Target, the bacterial UPF0213 protein in the ldhD 5' region: MEAPSENGFYFYVLWCADQTLYTGYTVNLKQRVARHNSGQGAKYTRVPKRRPVQLLYYESFENQHDAMSAEYFFKKQSRKEKLKYLKNNGVIVTTFSH

Starting antibody Fv: VH: EVQLVESGGGLVQPGGSLRLSCAASEFTFKKHFMSWVRQAPGKGLEWVSVITRSGLASYADSVKGRFTISRDNSKNTLYLQMNSLRAEDTGVYYCARVSAGYFAYWGQGTLVTVSS VL: DIQMTQSPSSLSASVGDRVTITCQASQDIKSRLNWYQQKPGKAPKLLIFDTNKLQTGVPSRFSASGSGTDFTFTISSLQPEDIATYYCHQSQSINGTFGQGTRLEIK

Predicted structure:
């Protein structure tokens, strides 16, 4: 999924190279994804086996509070629930068992 | 011009169930978080539940496990399924549109009475 | 949960008076404090959000200020139609909490 360049209020979900999910909030999504991939992002994505990351999903909001609330609600979900949420929003991830 | 109209309230015995509806119009319903807030007779306001645009929800501890908030974005309708009702659930239930955590618009409420 | 304490619980004032209601939070809520008016038999109405921002259509005689844990709501010149119960509400946490309300009467 391609990240918007404009400033805004974004809840977003990354697919990490180790097949894990990372959830975040940002005002500049394109820049934030680039920072994750450069190892300058969050502690979680500084681990080399988790990069490169792919933007799986995002939602834009009119304000910071609603975007951070969406992040909060999503983080509380189990991995199974997160994948179901993504599927219900048209996002399907394929995992490799090897 | 935002309109929120609650329905489904009534008299029910303890242990019973009710389903509340809130019909929304004059705004883009699917773009907003929605909430239920209740008020017992002669008492203050109490938040009950909130639902995100895509259906994730949170509940007050007092109703968790008994109440379910849901929405149908194609029908511009918010729901509250209330099970295992207790006397302390008696009150007026308001549907509210949420912006940044505060309640900018409210319906007129529907009365739920839980009594033997 | 964040407890919200309003003062006073009730108050009586004359038309034209300046009315002040305070709200205290049990912990820092930054600027996430809102004020609602509820007239008898009616739904609550948002007056002020995020400490001091007036909702569209709210008369300028309503104002508010504060930060952190201490917040103040003011009616600069009380009008007969301002008979209501006023509630503060914190939206810092998902489980938003209301104050117990302040009943305002006209002498």
């Amino acid at each position: 999924m391609e990240a918007p360049s404009e400033n805004g209020f974004y809840f977003y979900v990354l697919w990490c190279a180790d097949q894990t999910l990372y959830t975040g909030y940002t005002v500049n999504l394109k820049q934030r994804v680039a920072r994750h991939n450069s190892g300058q992002g969050a502690k979680y994505t500084r681990v080399p086996k988790r990069r490169p990351v792919q933007l799986l999903y995002y939602e834009s909001f009119e304000n910071q509070h609603d975007a951070m609330s969406a992040e909060y609600f999503f983080k509380k979900q189990s991995r199974k629930e997160k994948l179901k949420y993504l599927k219900n929003n048209g996002v399907i991830v394929t995992t490799f068992s090897h | 011009e935002v309109q929120l109209v609650e329905s489904g309230g009534g008299l029910v015995q303890p242990g019973g169930s009710l389903r509340l509806s809130c019909a929304a119009s004059e705004f883009t319903f699917k773009k907003h978080f929605m909430s239920w807030v209740r008020q017992a007779p002669g008492k203050g306001l109490e938040w009950v539940s909130v639902i995100t645009r895509s259906g994730l929800a949170s509940y007050a501890d007092s109703v968790k496990g008994r109440f379910t908030i849901s929405r149908d974005n194609s029908k511009n309708t918010l729901y509250l399924q209330m099970n295992s009702l207790r006397a302390e659930d008696t009150g007026v239930y308001y549907c509210a549109r949420v912006s940044a955590g505060y309640f900018a618009y409210w319906g007129q409420g529907t009365l739920v009475t839980v009594s033997s | 949960d964040i407890q919200m304490t309003q003062s006073p619980s009730s108050l009586s004032a004359s038309v034209g008076d300046r009315v002040t209601i305070t709200c205290q939070a049990s912990q820092d809520i930054k600027s996430r404090l809102n004020w609602y008016q509820q007239k008898p038999g009616k739904a609550p109405k948002l007056l002020i959000f995020d400490t001091n921002k007036l909702q569209t259509g709210v008369p300028s005689r309503f104002s508010a200020s504060g930060s952190g844990t201490d917040f103040t709501f003011t009616i600069s010149s009380l009008q007969p139609e301002d008979i209501a119960t006023y509630y503060c509400h914190q939206s810092q946490s998902i489980n938003g909490t209301f104050g117990q309300g302040t009943r305002l009467e006209i002498k």

Binder residues carry the prefix H: (heavy chain) or L: (light chain), and target residues have none. Numbering is sequential along each chain and follows no antibody scheme. Every structure and binding effect was computed, not measured.

The site was mostly helical, bordered by a strand carrying E59, S60 and F61. In the starting model, H:R53 formed a salt bridge with E59, hydrogen-bonded to the S60 backbone and lay against F61, while H:F33 spanned F61 and S69. Around the aromatic ring of F73 sat H:T52, H:L56, H:S58 and L:I94, and nearby H:S54 hydrogen-bonded to Y85. The more polar stretch at H65 and D66 was met by H:A100, L:R32 and L:S91. This design was the first incumbent, the running best against which a substitution was judged.

## Trial 1: H:S99D

H:S99 in CDR-H3, which only grazed N63 and D66, became aspartate. The prediction was essentially unchanged, and the incumbent stayed. The aspartate found no stable partner, and the backbone hydrogen bond from H:A100 to D66 disappeared, suggesting that this bond was not decisive.

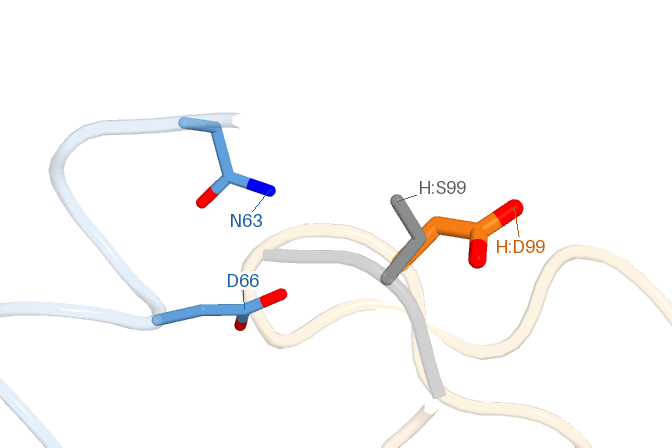
H:S99D near N63 and D66, with the old side chain in gray, the new one in orange and target residues in blue. In every panel, a dashed line is a polar contact in that particular model; the discussion ignores those that don't recur across predictions.

## Trial 2: H:S58R

Arginine replaced H:S58, a CDR-H2 serine resting against F73. A large predicted loss followed, and serine was retained. The variant could not be placed reliably on the target. Possibly a long side chain had too little room beside the F73 ring.

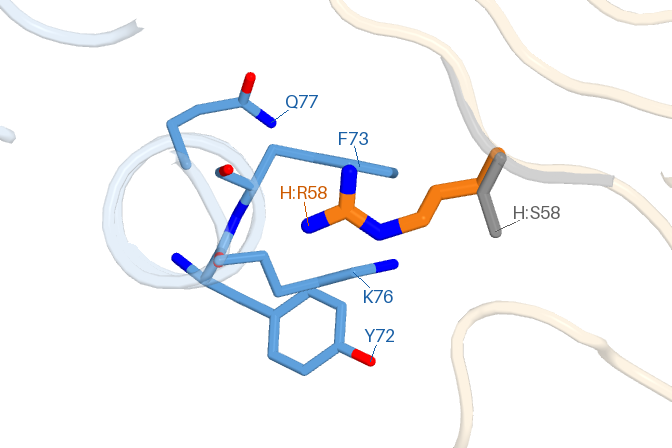
H:S58R superimposed on the incumbent's pose, with Y72, F73, K76 and Q77.

## Trial 3: L:R32Q

In CDR-L1, L:R32 lay against H65 and was changed to the shorter, neutral glutamine. The substitution was dropped after a large predicted loss. No dependable pose emerged, and the arginine's modest contact did not explain so strong an effect.

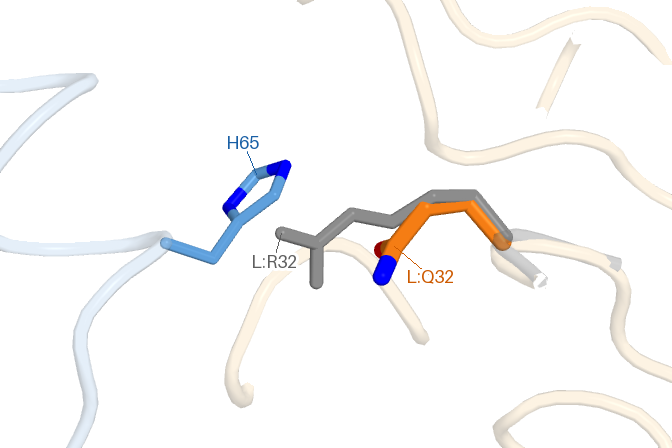
L:R32Q beside H65, overlaid on the incumbent's pose.

## Trial 4: H:T52S

H:T52 in CDR-H2 leaned on F73, and substituting serine removed its methyl group. There was neither a predicted gain nor a loss, so threonine remained. Serine hardly reached F73, but H:F33 picked up contacts with A70 and F73, which may have compensated.

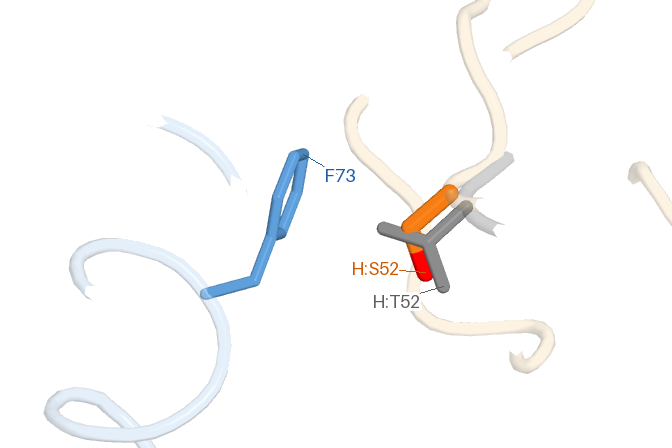
H:T52S next to F73.

## Trial 5: H:F33H

Histidine was tried at H:F33, the CDR-H1 residue touching F61 and S69. The result was a predicted loss, and the incumbent stood. The new contacts were too uncertain to read. Histidine's smaller, more polar ring was probably a poorer partner for the nonpolar F61.

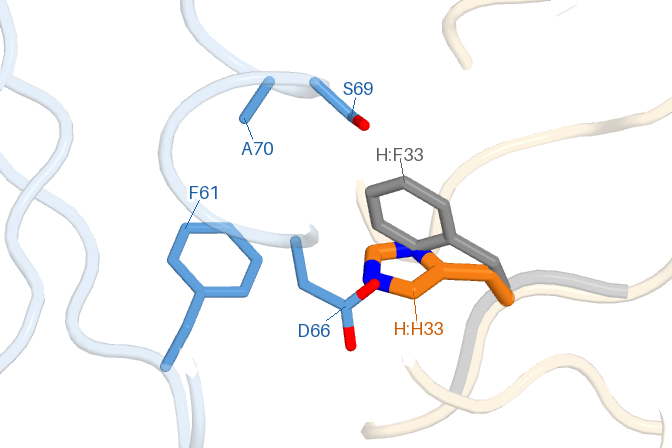
H:F33H placed on the incumbent's pose among F61, D66, S69 and A70.

## Trial 6: H:F33E

The same phenylalanine, seated against F61 and S69, became glutamate. This gave a predicted loss and was discarded. The model settled on no convincing arrangement. Removing the hydrophobic ring was a plausible cause, perhaps compounded by placing a negative charge near D66.

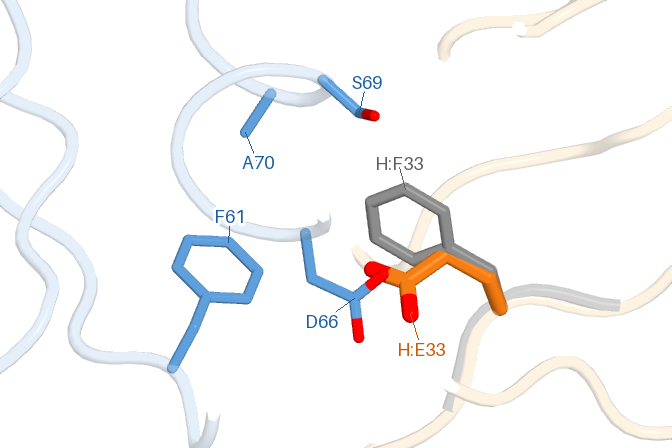
H:F33E overlaid on the incumbent's pose, with F61, D66, S69 and A70.

## Trial 7: H:A100L

Leucine replaced H:A100 in CDR-H3, which touched H65 and hydrogen-bonded to D66 through its backbone. A predicted loss left the incumbent in place. The variant's pose was uncertain, but with the loop backbone so close to the helix, leucine may have been too bulky.

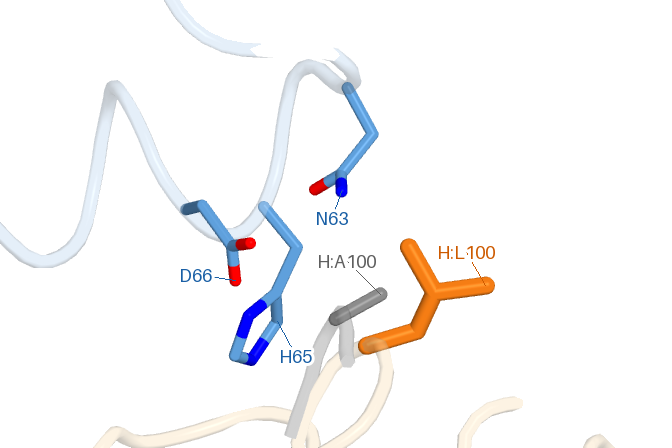
H:A100L facing N63, H65 and D66.

## Trial 8: H:G101A

H:G101 in CDR-H3, in glancing contact with H65 and D66, became alanine. Predicted binding held level, and the substitution was not adopted. Alanine only brushed D66. H65 gained a hydrogen bond with L:R32 and lost one with the L:S91 backbone, possibly an even exchange.

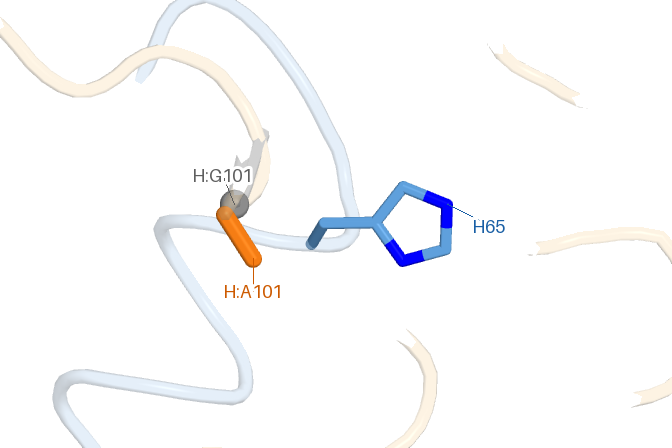
H:G101A shown with H65.

## Trial 9: H:A100S

Serine took the place of H:A100, which lay on H65 with its backbone bonded to D66. A predicted gain made this variant the incumbent. Serine kept the backbone bond but no longer rested on H65, while H:F33 gained contact with A70. A small polar residue may have suited these polar surroundings without leucine's bulk, although no hydrogen bond from its hydroxyl to the target appeared.

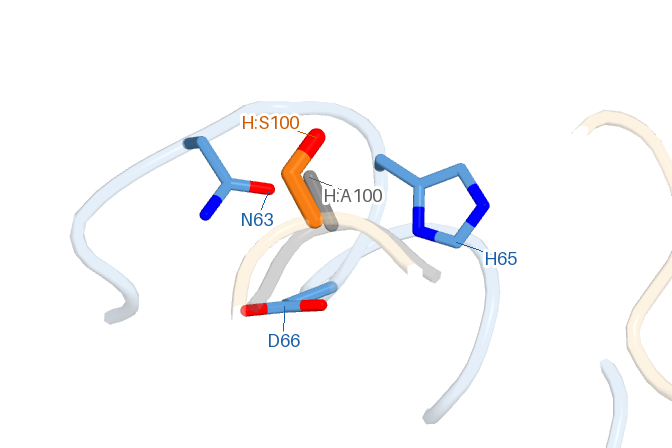
H:A100S alongside N63, H65 and D66.

## Trial 10: H:L56I

H:L56 in CDR-H2, nestled among F73, Q77 and Y85, was exchanged for its isomer isoleucine. Leucine was kept, as the exchange brought a predicted loss. No reliable pose was obtained. Since size and hydrophobicity were nearly unchanged, branching closer to the backbone may have spoiled the fit.

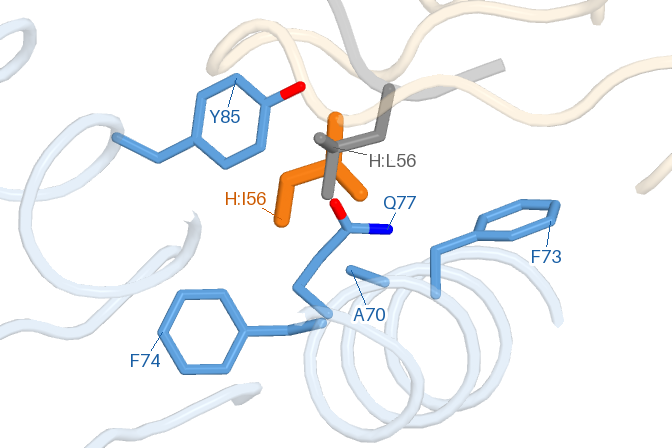
H:L56I among A70, F73, F74, Q77 and Y85.

## Trial 11: H:S58Y

H:S58, in contact with F73, became tyrosine. The predicted loss was large, and the incumbent held. The complex could not be modelled with confidence. Arginine and tyrosine differ in chemistry but share bulk, which pointed to limited space here.

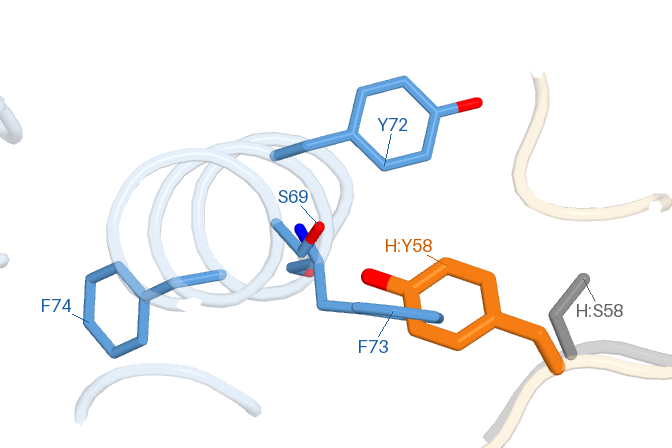
H:S58Y superimposed on the incumbent's pose, with S69, Y72, F73 and F74.

## Trial 12: H:L56D

Aspartate replaced H:L56 against F73, Q77 and Y85. It produced a large predicted loss and was set aside. The new contacts remained unresolved. Stripping water from a carboxylate is costly, and this largely aromatic surface probably offered little in return.

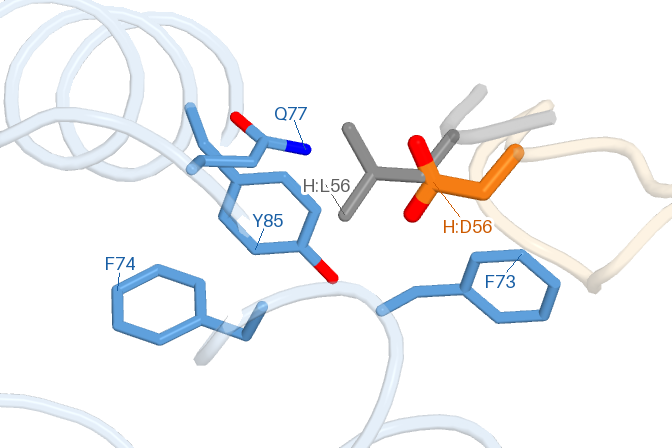
H:L56D with F73, F74, Q77 and Y85.

## Trial 13: L:I94H

L:I94 in CDR-L3, which touched S69, Y72 and F73 in the incumbent, became histidine. This yielded a predicted gain and was carried forward with H:A100S. Histidine kept those contacts, reached M68 and hydrogen-bonded to S69. A ring able both to pack and to hydrogen-bond plausibly suited this mixed surface.

The heavy chain's contacts also shifted, which may have contributed. H:V50 met F73, H:R53 added a salt bridge with E62, H:F33 traded S69 and A70 for D66, and H:S100 lost its backbone bond to D66.

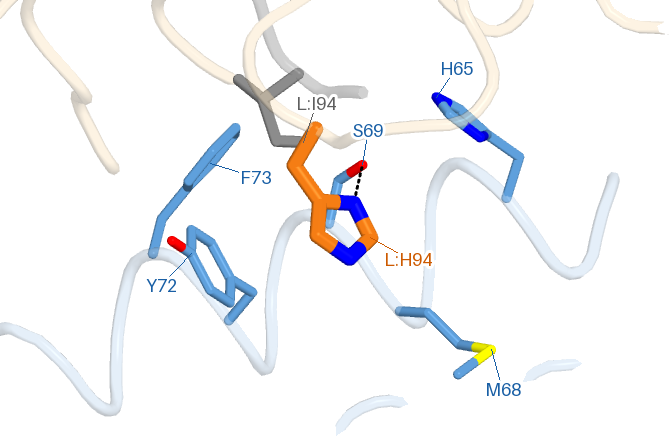
L:I94H amid H65, M68, S69, Y72 and F73.

## Trial 14: H:L56V

By now H:L56 sat against F11, A70, F74 and Y85, and it was shortened to valine. The outcome was a predicted loss, so leucine stayed. Valine kept F74 and Y85 but touched F73 and Q77 instead of F11 and A70. Like isoleucine it branches near the backbone, and it probably filled the hydrophobic patch less well.

Elsewhere, H:F33 returned from D66 to S69 and A70, and H:S100 regained its bond to D66. The H:R53 salt bridge with E62 and a hydrogen bond from H:S54 to E59 were lost.

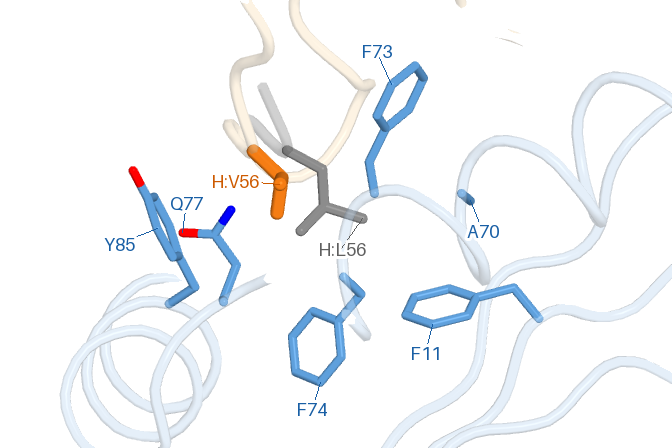
H:L56V surrounded by F11, A70, F73, F74, Q77 and Y85.

## Trial 15: H:S99Y

Tyrosine was introduced at H:S99, which had no persistent target contact in the incumbent. With a predicted gain, the variant became the new incumbent. The tyrosine lay against N63, and the H:S100 backbone bond to D66 returned. The large ring apparently spanned a gap that serine and aspartate had left open, and it may have steadied the loop.

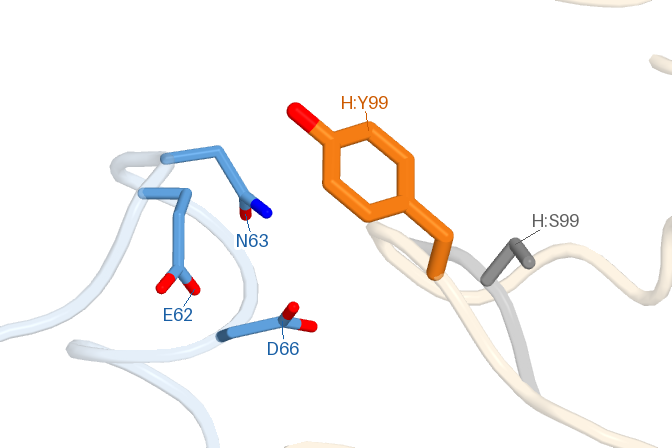
H:S99Y near E62, N63 and D66.

## Trial 16: H:R53K

H:R53 in CDR-H2 formed salt bridges with E59 and E62, hydrogen-bonded to the S60 backbone and rested on F61. Changing it to lysine brought a predicted gain, and the substitution was kept. Lysine preserved the S60 and F61 contacts but neither salt bridge, and H:S54 lost its hydrogen bond to Y85. The contacts did not explain the gain, though they suggested that the salt bridges were dispensable.

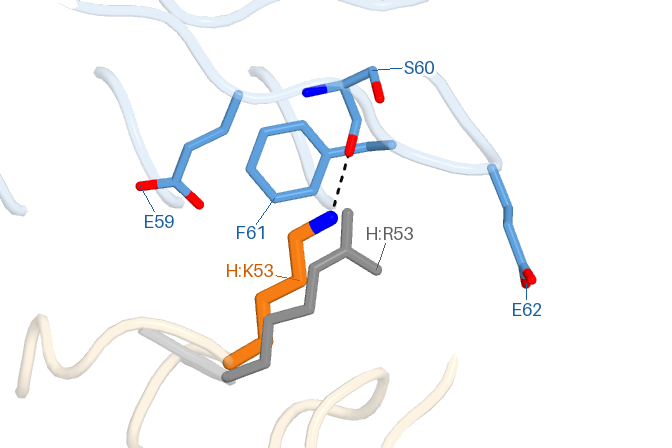
H:R53K beside E59, S60, F61 and E62.

## Trial 17: H:L56N

H:L56, still against F11, A70, F74 and Y85, became asparagine. The incumbent was retained after a large predicted loss. Asparagine touched F73 and Y85 and hydrogen-bonded to Q77, but gave up F11, A70 and F74. H:K53 gained contact with E59, while L:H94 lost M68. The new polar bond probably could not repay the lost hydrophobic packing.

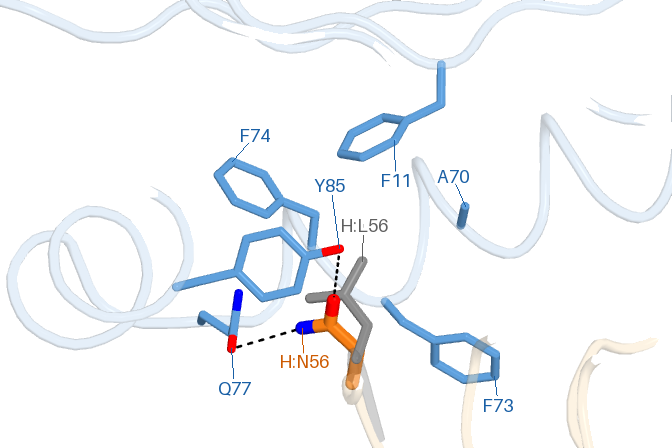
H:L56N with F11, A70, F73, F74, Q77 and Y85.

## Trial 18: L:R32S

L:R32, lying on H65, was cut back to serine. The prediction barely moved, and arginine stayed. Serine made no lasting target contact, so packing on H65 from this position appeared to matter little. The large predicted loss with glutamine remained unexplained.

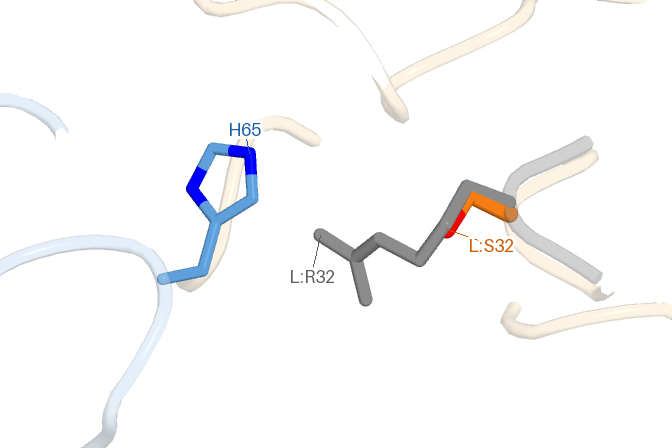
L:R32S next to H65.

## The final design

The best design was the incumbent from trial 16: VH: EVQLVESGGGLVQPGGSLRLSCAASEFTFKKHFMSWVRQAPGKGLEWVSVITKSGLASYADSVKGRFTISRDNSKNTLYLQMNSLRAEDTGVYYCARVYSGYFAYWGQGTLVTVSS VL: DIQMTQSPSSLSASVGDRVTITCQASQDIKSRLNWYQQKPGKAPKLLIFDTNKLQTGVPSRFSASGSGTDFTFTISSLQPEDIATYYCHQSQSHNGTFGQGTRLEIK

It carried H:R53K, H:S99Y, H:A100S and L:I94H. Together they gave a large predicted gain over the start, and the interface was modelled with confidence.

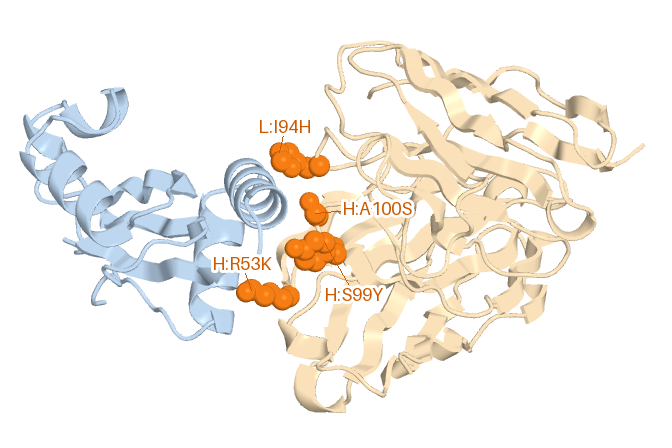
The final complex, with the target in pale blue, the binder in pale orange and the side chains that differ from the start as orange spheres.

## What the predictions favored

The modelled interface rested on hydrophobic packing by the heavy chain. The predictions favored leucine at H:56, against F11, A70, F74 and Y85, and phenylalanine at H:33, against F61. F73 was ringed by the compact H:V50, H:T52 and H:S58, with serine also tolerated at H:52. From the light chain, histidine at L:94 combined packing on M68, Y72 and F73 with a hydrogen bond to S69.

Along the polar edge, the predictions favored tyrosine at H:99, long enough to reach E62 and N63, and a small serine at H:100, with its backbone bonded to D66. Lysine was preferred to arginine at H:53, where it held the S60 backbone and F61. H:S54 bonded to E59 and N89, and the L:S91 backbone to H65, but neither position was varied.

The predictions argued against bulk at H:58, leucine at H:100, polar replacements at H:33 and glutamine at L:32. At H:56 they disfavored beta-branched side chains and, more strongly, polar or charged ones. Overall, matching each side chain's size and polarity to the local surface appeared to matter more than accumulating salt bridges or hydrogen bonds.